The target was a MoaD/ThiS family protein from Ignisphaera.

Target sequence: MPKILLMGSLRNIFGCAEISLDETKEMSFTELIRKLCAKDKRFEQIFEPNGAPRPGYLVLVDQVDVRIFDDMSKILVKSESVITIIPVVHGG

Starting antibody Fv, with heavy (H:) and light (L:) chains each numbered sequentially: VH: EVQLVESGGGLVQPGGSLRLSCAASGFTISIHVIHWVRQAPGKGLEWVAGIDPGEGDTYYADSVKGRFTISADTSKNTAYLQMNSLRAEDTAVYYCARFGNPFIPGFAYWGQGTLVTVSS VL: DIQMTQSPSSLSASVGDRVTITCRASQFVDSIFLAWYQQKPGKAPKLLIYGADTLASGVPSRFSGSGSGTDFTLTISSLQPEDFATYYCQQFYNSLYTFGQGTKVEIK

Co-folded model of the target and the binder:
């Protein structure tokens, strides 16, 4: 099952350090994010409507920053994938 | 089945110390934030402290900062509240609590509470 | 710090009455960080509503929640004998947890 690892202040917001997704089929990152936001509005604080991380968050799929991809809809989330969400402090 | 069981409450004099335990079963505290919430007799609920999983961050209400220390021992699946420099206003039933599943943002699981009485 | 102020502090009502309890935050709270609890004497609190408007599992449909920003409401559409209890709102928008002072609902 894919997992979401929550870092920093997100642990307090979600009450946990990880979420195991009950999902066995592969899907695109953006499709997964849309499903999460529909299920739980707390994800709208992390992601824009198009699935992009909002400023102040670093999002990794299997240790790769989703922002390096030209098209995040091409990022495949597999049943063994780990999505890591890290709140980051900007220098102003 | 998720359960939280508090222990360690009792009578203590002002200025004294006491350590509360919150034993968890049916889940591992290694991935869940554990909270302490207290209620003075005849009064409302007051959040006291929370601890992130692992070696993580601790959070305190202003009323207890510097006097209380929350901690966890994942090998015993137990959270602790070390209470020092106790005052009469710390007299309360102390609950430990946890959010529901990751998609339920609220304290769905509570222990039965343990009474701490601070009196000379 | 976000202060949560409930109104009224207590009320008396009869079975079948519509009961409305309000909770006002001292500053903006996103509704997803707003919860309501019921507590009966000698018992731990019970989660009623999370995300301002979503009923927790097993909570009867006569309970509802609404509101946004600084003003939130818990409504019991037809009060039942088991609903005489104390009700608390709670926020955790700023990673600190703040309860309202409580509203005691008593039988008239």
């Amino acid at each position: 099952m894919p997992k979401i690892l929550l870092m920093g202040s997100l642990r307090n917001i979600f009450g946990c350090a990880e979420i195991s997704l009950d999902e066995t089929k592969e899907m695109s990152f953006t499709e997964l994010i849309r499903k999460l936001c529909a299920k739980d509005k707390r994800f709208e604080q992390i992601f824009e409507p198009n699935g992009a991380p909002r400023p102040g968050y670093l999002v990794l799929v299997d240790q790769v920053d989703v922002r390096i991809f030209d098209d995040m809809s091409k990022i495949l989330v597999k049943s063994e994938s780990v999505i890591t969400i890290i709140p980051v402090v900007h220098g102003g | 089945e998720v359960q939280l069981v508090e222990s360690g409450g009792g009578l203590v004099q002002p200025g004294g110390s006491l350590r509360l335990s919150c034993a968890a079963s049916g889940f591992t505290i290694s991935i869940h934030v554990i909270h302490w919430v207290r209620q003075a007799p005849g009064k409302g609920l007051e959040w006291v402290a929370g601890i992130d999983p692992g070696e993580g961050d601790t959070y305190y209400a202003d009323s207890v900062k510097g006097r209380f220390t929350i901690s966890a021992d994942t090998s015993k699946n137990t959270a602790y509240l070390q209470m020092n420099s106790l005052r009469a206003e710390d007299t309360a039933v102390y609950y430990c609590a946890r959010f529901g599943n990751p998609f339920i943002p609220g304290f769905a699981y509570w222990g039965q509470g343990t009474l701490v009485t601070v009196s000379s | 710090d976000i202060q949560m102020t409930q109104s009224p502090s207590s009320l008396s009502a009869s079975v079948g009455d519509r009961v409305t309890i309000t909770c006002r935050a001292s500053q903006f709270v996103d509704s997803i960080f707003l919860a309501w609890y019921q507590q009966k004497p000698g018992k731990a609190p019970k989660l009623l509503i999370y995300g301002a408007d979503t009923l927790a599992s097993g909570v009867p449909s006569r309970f509802s929640g609404s509101g946004s920003g600084t003003d939130f409401t818990l409504t019991i559409s037809s009060l039942q004998p088991e609903d005489f209890a104390t009700y608390y709102c709670q926020q955790f928008y700023n990673s600190l947890y703040t309860f309202g002072q409580g509203t005691k609902v008593e039988i008239k």

All structures and binding effects described here were computed predictions, not experimental findings.

## Variant 1

The substitutions H:P53D in CDR-H2 and H:P102L and H:I104L in CDR-H3 were together predicted to diminish binding greatly relative to the starting design, which remained the reference. H:Pro53 had rested against target Ala17, and H:Pro102 against target Cys16 and Ile19 while its backbone hydrogen-bonded to target Arg42. H:Ile104 had only grazed that arginine. The variant could not be placed reliably on the target. Losing both prolines may have loosened the loops, but no substitution could be blamed individually.

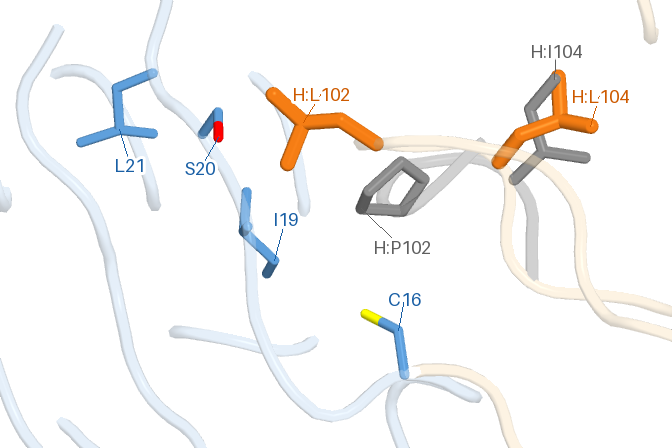
H:P102L and H:I104L near target Cys16, Ile19, Ser20 and Leu21, with old side chains gray, new ones orange and target residues blue. The close-ups each come from a single predicted structure, whose polar contacts are dashed; the text follows the consensus of the predictions, so the two can differ.

## Variant 2

With L:Y97R in CDR-L3, the antibody was predicted to bind worse. Like the tyrosine, L:Arg97 hydrogen-bonded to target Asn12, including its backbone. Elsewhere, H:Asp52 gained a salt bridge to target Arg11, H:Glu55 settled against the same arginine, and H:Ile31 replaced H:Pro53 in packing against target Ala17. These contacts did not explain the decline.

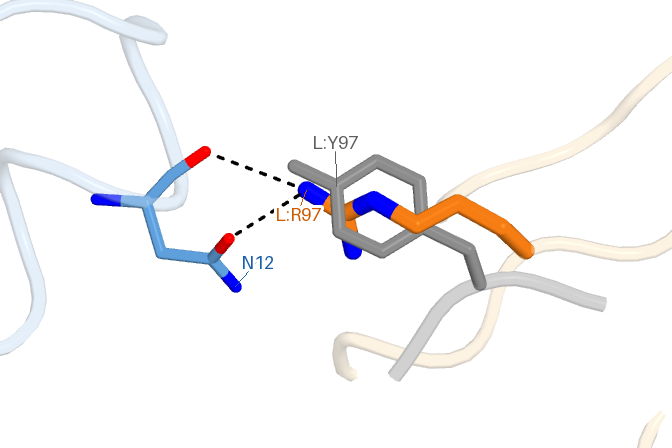
L:Y97R beside target Asn12.

## Variant 3

H:V33F in CDR-H1 was predicted to diminish binding. H:Val33 had lain against target Arg11 and Gly15, sharing a backbone hydrogen bond with the glycine. No dependable structure emerged for the new complex. Such a close approach of two backbones probably left too little room for an aromatic ring.

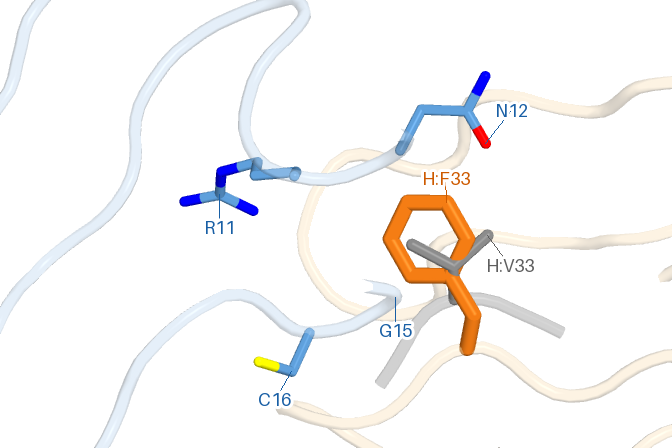
H:V33F with target Arg11, Asn12, Gly15 and Cys16.

## Variant 4

The CDR-L1 substitution L:I32Y gave a variant predicted to bind far worse. L:Ile32 had touched target Lys41, Arg42 and Gln45, whose side chains offer nonpolar stems beneath polar tips. Tyrosine may have been too bulky for this surface, although the modelled complex was too uncertain to show a clash.

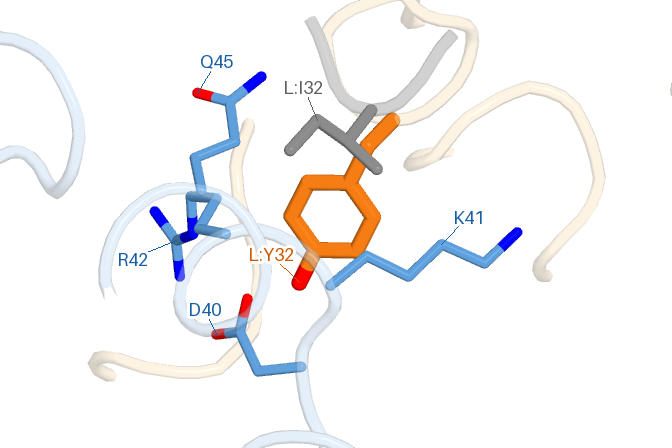
L:I32Y near target Lys41, Arg42 and Gln45.

## Variant 5

Combining H:D57A in CDR-H2, L:I32V in CDR-L1 and L:L96V in CDR-L3 was predicted to boost binding. Where L:Ile32 had reached target Lys41, Arg42 and Gln45, the shorter valine met only Arg42. The other two positions had no lasting contact with the target before or after. The contacts thus offered no clear reason for the gain, which belonged to the set as a whole. All three substitutions were carried into the new reference.

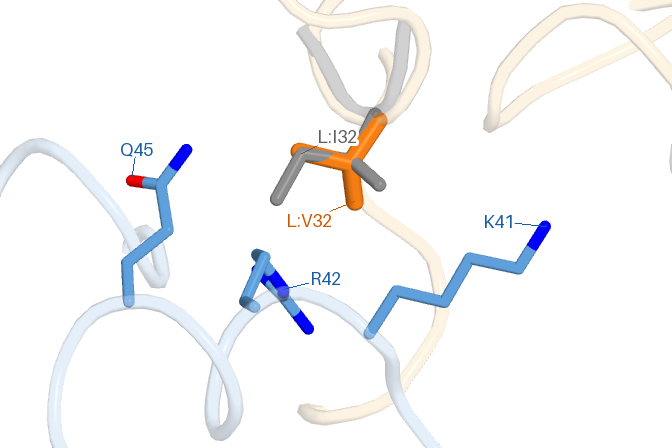
L:I32V near target Lys41, Arg42 and Gln45.

## Variant 6

H:F103N in CDR-H3 was predicted to diminish binding sharply. In the reference, H:Phe103 had nestled among target Ile19, Leu36, Lys39, Asp40 and Phe43, a largely hydrophobic pocket between a strand and a helical stretch. The variant had no trustworthy placement, plausibly because a small polar amide could not fill the space left by the ring.

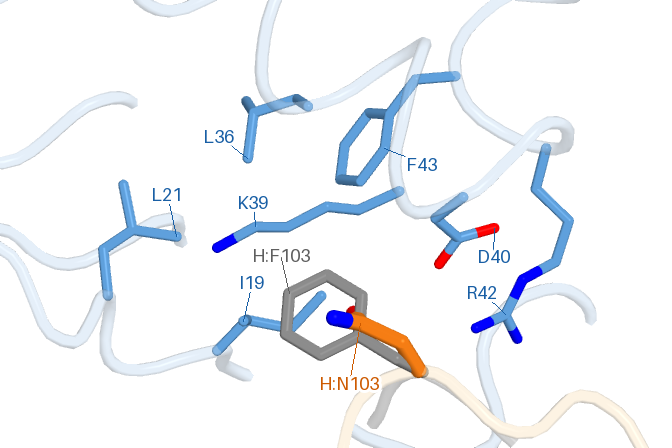
H:F103N among target Ile19, Leu36, Lys39, Asp40 and Phe43.

## Variant 7

A variant carrying H:E55Q in CDR-H2, H:F99Y in CDR-H3 and L:Y93K in CDR-L3 was predicted to bind about as well as the reference, and was not kept. H:Glu55 had merely brushed target Arg11, whereas H:Gln55 leaned on it and hydrogen-bonded to the backbone of target Gly8. H:Tyr99 preserved the phenylalanine's contacts with target Phe14 and Gly15, suggesting that either ring could serve. Neither L:Tyr93 nor L:Lys93 engaged the target consistently.

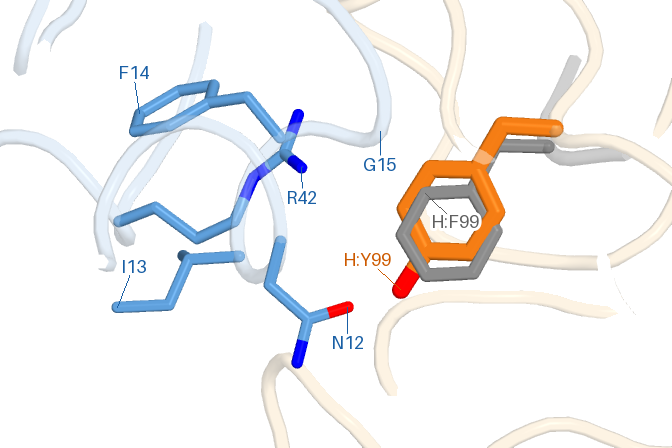
H:F99Y with target Ile13, Phe14 and Gly15.

## Variant 8

Introducing H:F99E into CDR-H3 was predicted to diminish binding. H:Glu99 kept the contact with target Gly15 but lost that with Phe14, and H:Pro102 parted from target Cys16. A flexible, charged side chain was probably a poor replacement for a flat ring on this nonpolar patch.

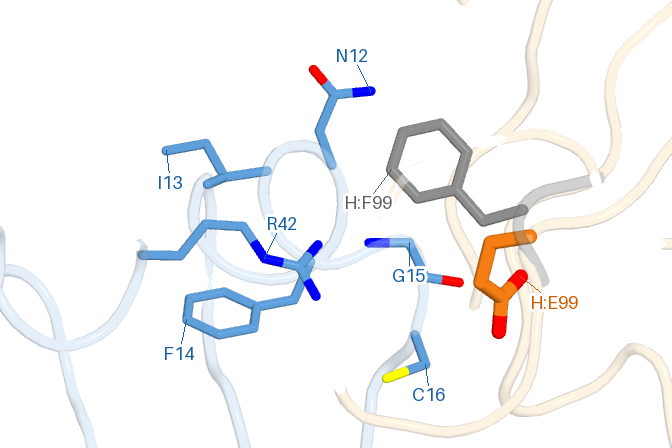
H:F99E with target Phe14, Gly15 and Cys16.

## Variant 9

With H:F103Q in CDR-H3, the antibody was predicted to bind much worse. The phenylalanine had occupied the pocket lined by target Ile19, Leu36 and Phe43, but the glutamine variant yielded no reliable arrangement. Its extra length over asparagine brought no rescue, which suggested that the pocket needed nonpolar bulk as well as reach.

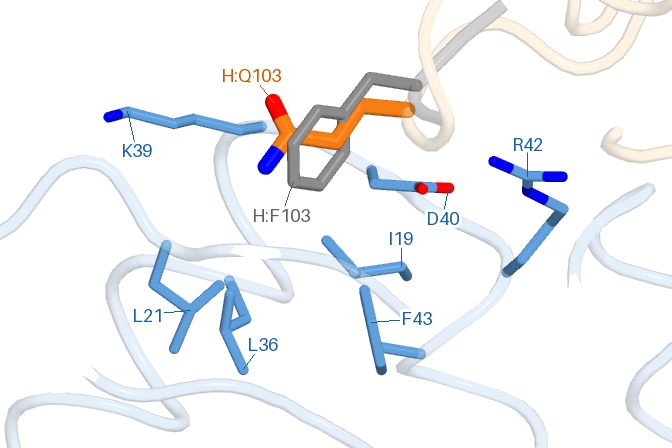
H:F103Q among target Ile19, Leu36, Lys39, Asp40 and Phe43.

## Variant 10

H:D52N in CDR-H2 was predicted to diminish binding. H:Asp52 had sat against target Arg11, while H:Asn52 contacted target Asn12 instead. Because aspartate and asparagine are nearly the same size, the likely cause was the loss of a negative charge beside the positive arginine.

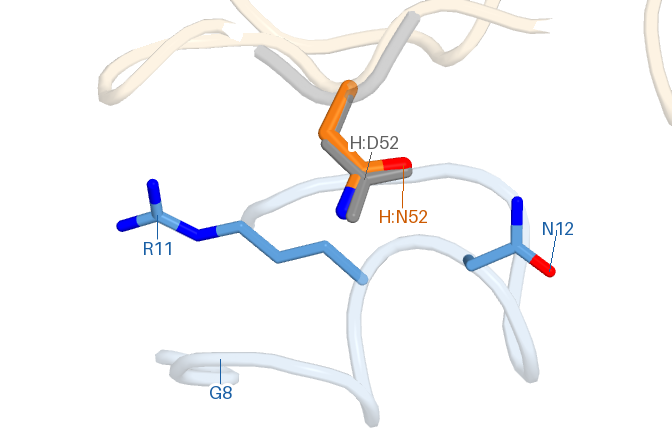
H:D52N near target Gly8, Arg11 and Asn12.

## Variant 11

The variant with H:A108G, near the base of CDR-H3, was predicted to bind better and became the reference. Neither alanine nor glycine made persistent contact with the target, so the interface gave no direct explanation. Glycine permits more backbone conformations and may have let the loop settle more comfortably.

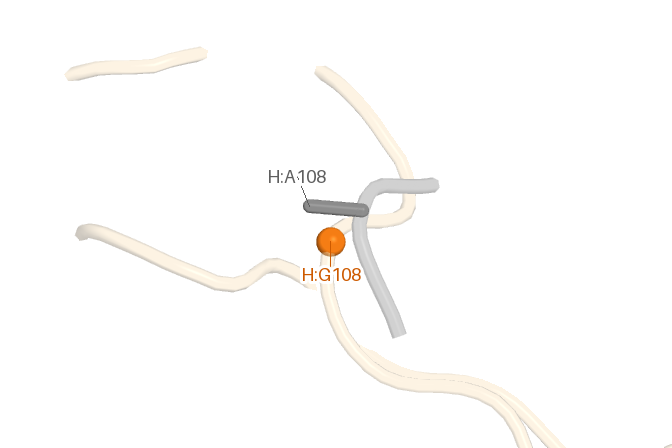
H:A108G, with no target residue close enough to be drawn.

## Variant 12

H:I31L in CDR-H1 was predicted to boost binding, and it too was carried forward. H:Leu31 retained the backbone hydrogen bond to target Ala17 and the contact with target Glu18, but gave up the isoleucine's packing against Ala17. Moving the side-chain branch away from the backbone may have eased the fit, though the contacts alone did not account for the gain.

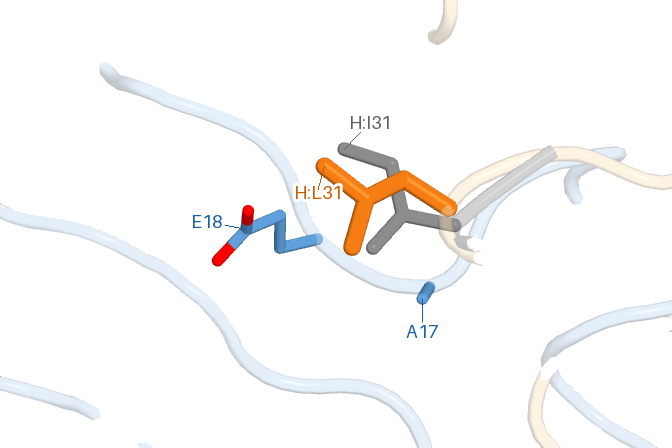
H:I31L beside target Ala17 and Glu18.

## Variant 13

The CDR-H3 substitution H:F103D was predicted to diminish binding severely. H:Asp103 lost the ring's contacts with target Ile19, Leu36, Lys39 and Phe43, and only skimmed target Asp40 and Arg42. L:Phe33 also lost its hold on that arginine. New hydrogen bonds from L:Ser95 and L:Tyr97 to target Asn12 did not compensate. Burying a charge is costly, which probably kept aspartate out of the pocket.

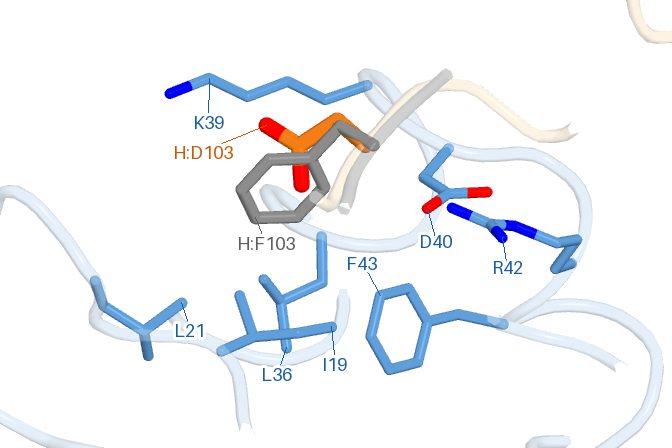
H:F103D with target Ile19, Leu36, Asp40, Arg42 and Phe43.

## Variant 14

After H:Y59E in CDR-H2, the antibody was predicted to bind far worse. H:Tyr59 had lain against target Asn12, but the glutamate found no stable partner on the target. Although L:Phe33 gained a contact with target Gln45, the broad tyrosine ring was apparently hard to replace, even beside a polar residue.

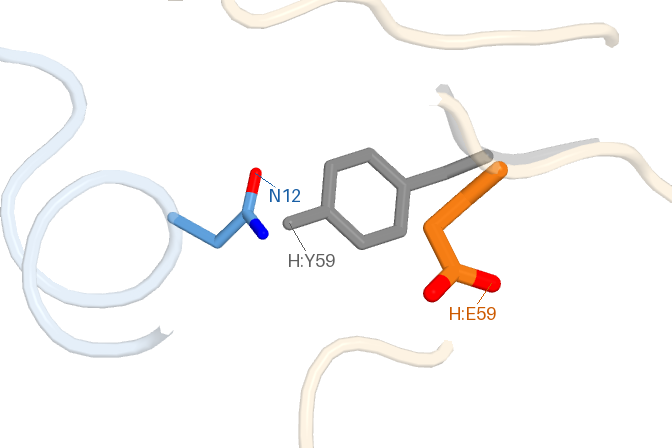
H:Y59E beside target Asn12.

## Variant 15

H:P102E in CDR-H3 was predicted to leave binding essentially unchanged, so the reference kept its proline. H:Glu102 maintained the packing against target Cys16 and Ile19 and the backbone hydrogen bond to target Arg42. Meanwhile, L:Phe92 gained contact with target Ile13, and H:Phe103 lost contact with target Phe43. The methylene groups of glutamate may have stood in for the proline ring.

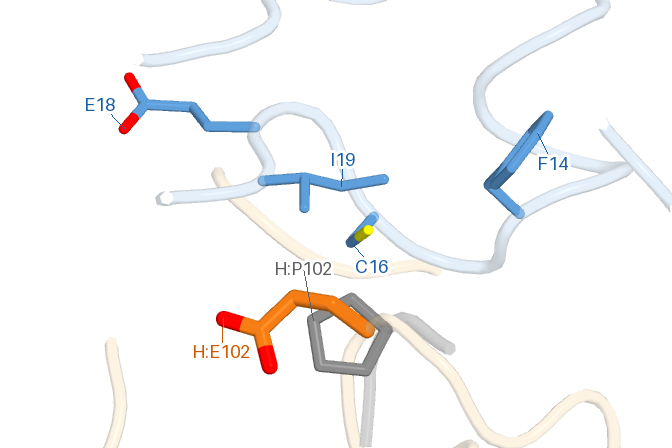
H:P102E near target Phe14, Cys16, Glu18 and Ile19.

## Variant 16

Together, H:L31V in CDR-H1, H:P105W in CDR-H3 and L:S95L in CDR-L3 were predicted to diminish binding greatly. H:Val31 kept the leucine's contacts. H:Trp105 added target Asp40 to the proline's contact with Arg42, and L:Leu95 pressed on target Asn12 and Ile13, where serine had hardly reached Asn12. L:Phe92 and L:Tyr97 also gained interactions on that helix.

However, H:Pro102, H:Phe103 and L:Phe33 lost their packing against target Cys16, Phe43 and Arg42, respectively. The added bulk may have displaced more valuable contacts, but the three substitutions could not be judged separately.

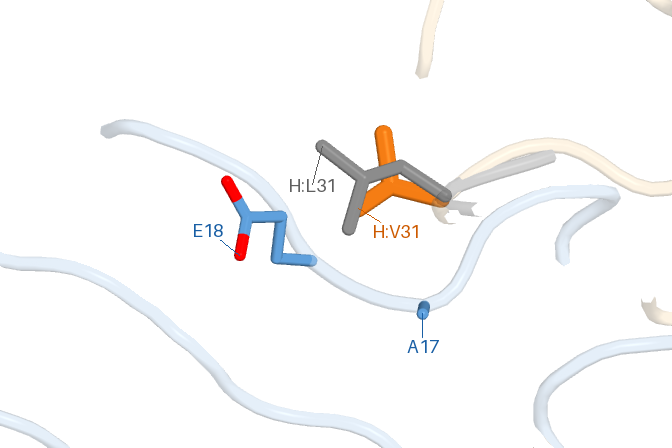
H:L31V beside target Ala17 and Glu18.

## Variant 17

H:F99E, now made in a reference containing H:A108G and H:I31L, gave a variant predicted to bind far worse. Glutamate again held target Gly15 and lost Phe14. This time H:Pro102 lost its backbone hydrogen bond to target Arg42 as well as its contact with Cys16. That wider disturbance of CDR-H3 might explain the larger penalty, despite new contacts of H:Phe103 with target Leu21 and L:Phe92 with target Ile13.

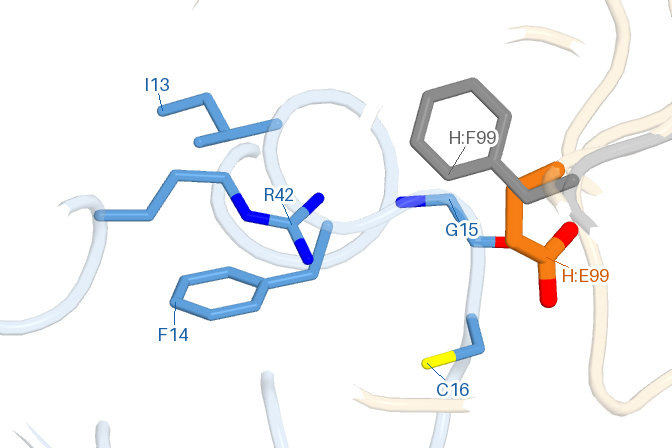
H:F99E with target Phe14, Gly15, Cys16 and Arg42.

## Variant 18

The combination of H:L31D in CDR-H1, L:F33Y in CDR-L1 and L:F92D in CDR-L3 was predicted to diminish binding. H:Asp31 kept the backbone bond to target Ala17 but no longer touched Glu18, perhaps through charge repulsion. L:Asp92 lost the phenylalanine's faint contacts with target Asn12 and Ile13. L:Tyr33 stayed against target Ile13 and Arg42 and added packing and a hydrogen bond with Gln45, while L:Ser95 hydrogen-bonded to target Asn12. The new aspartates may have outweighed these additions, but none of the substitutions was tested alone.

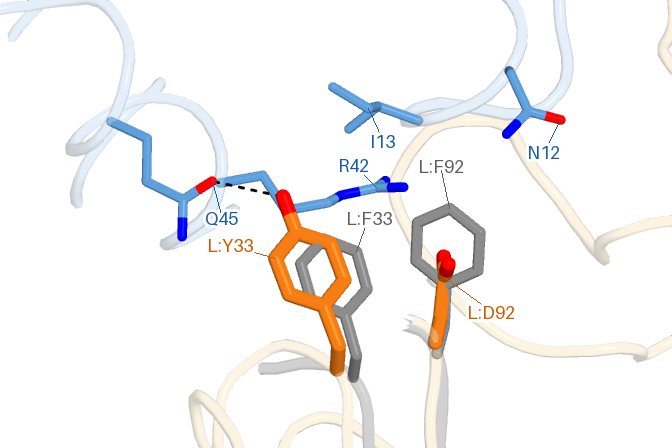
L:F33Y and L:F92D near target Asn12, Ile13, Arg42 and Gln45.

## The final design and the target's preferences

The best design was variant 12, which carried H:I31L, H:D57A, H:A108G, L:I32V and L:L96V. It was predicted to bind far better than the starting antibody, and its interface was modelled with confidence.

Final sequence: VH: EVQLVESGGGLVQPGGSLRLSCAASGFTISLHVIHWVRQAPGKGLEWVAGIDPGEGATYYADSVKGRFTISADTSKNTAYLQMNSLRAEDTAVYYCARFGNPFIPGFGYWGQGTLVTVSS VL: DIQMTQSPSSLSASVGDRVTITCRASQFVDSVFLAWYQQKPGKAPKLLIYGADTLASGVPSRFSGSGSGTDFTLTISSLQPEDFATYYCQQFYNSVYTFGQGTKVEIK

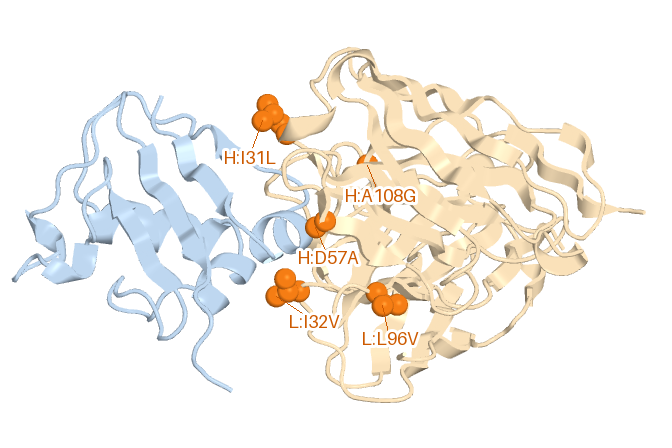
The final complex, with the target pale blue, the antibody pale orange and side chains that differ from the start as orange spheres.

The predictions favored an interface carried by heavy-chain aromatic rings: H:Phe103 in the pocket of target Ile19, Leu36 and Phe43, H:Phe99 (or possibly tyrosine) on target Phe14 and Gly15, and H:Tyr59 on target Asn12. They also favored an acidic H:Asp52 beside target Arg11. H:Glu55 formed a salt bridge there too in the final model, though its charge appeared less important. Aliphatic H:Leu31 and compact H:Val33 suited the backbone pairing with target Ala17 and Gly15, while H:Pro102 could give way to glutamate. H:Pro105, L:Val32 and L:Phe33 supplied nonpolar packing around target Arg42.

The predictions argued against amides or acids in place of H:Phe103, glutamate in place of H:Phe99 or H:Tyr59, arginine in place of L:Tyr97, and large rings at H:Val33 or L:Val32. Extra contacts alone were no guarantee of improvement. The predicted gains came from modest trimming or reshaping of side chains at or beyond the edge of the interface, with the aromatic core left intact.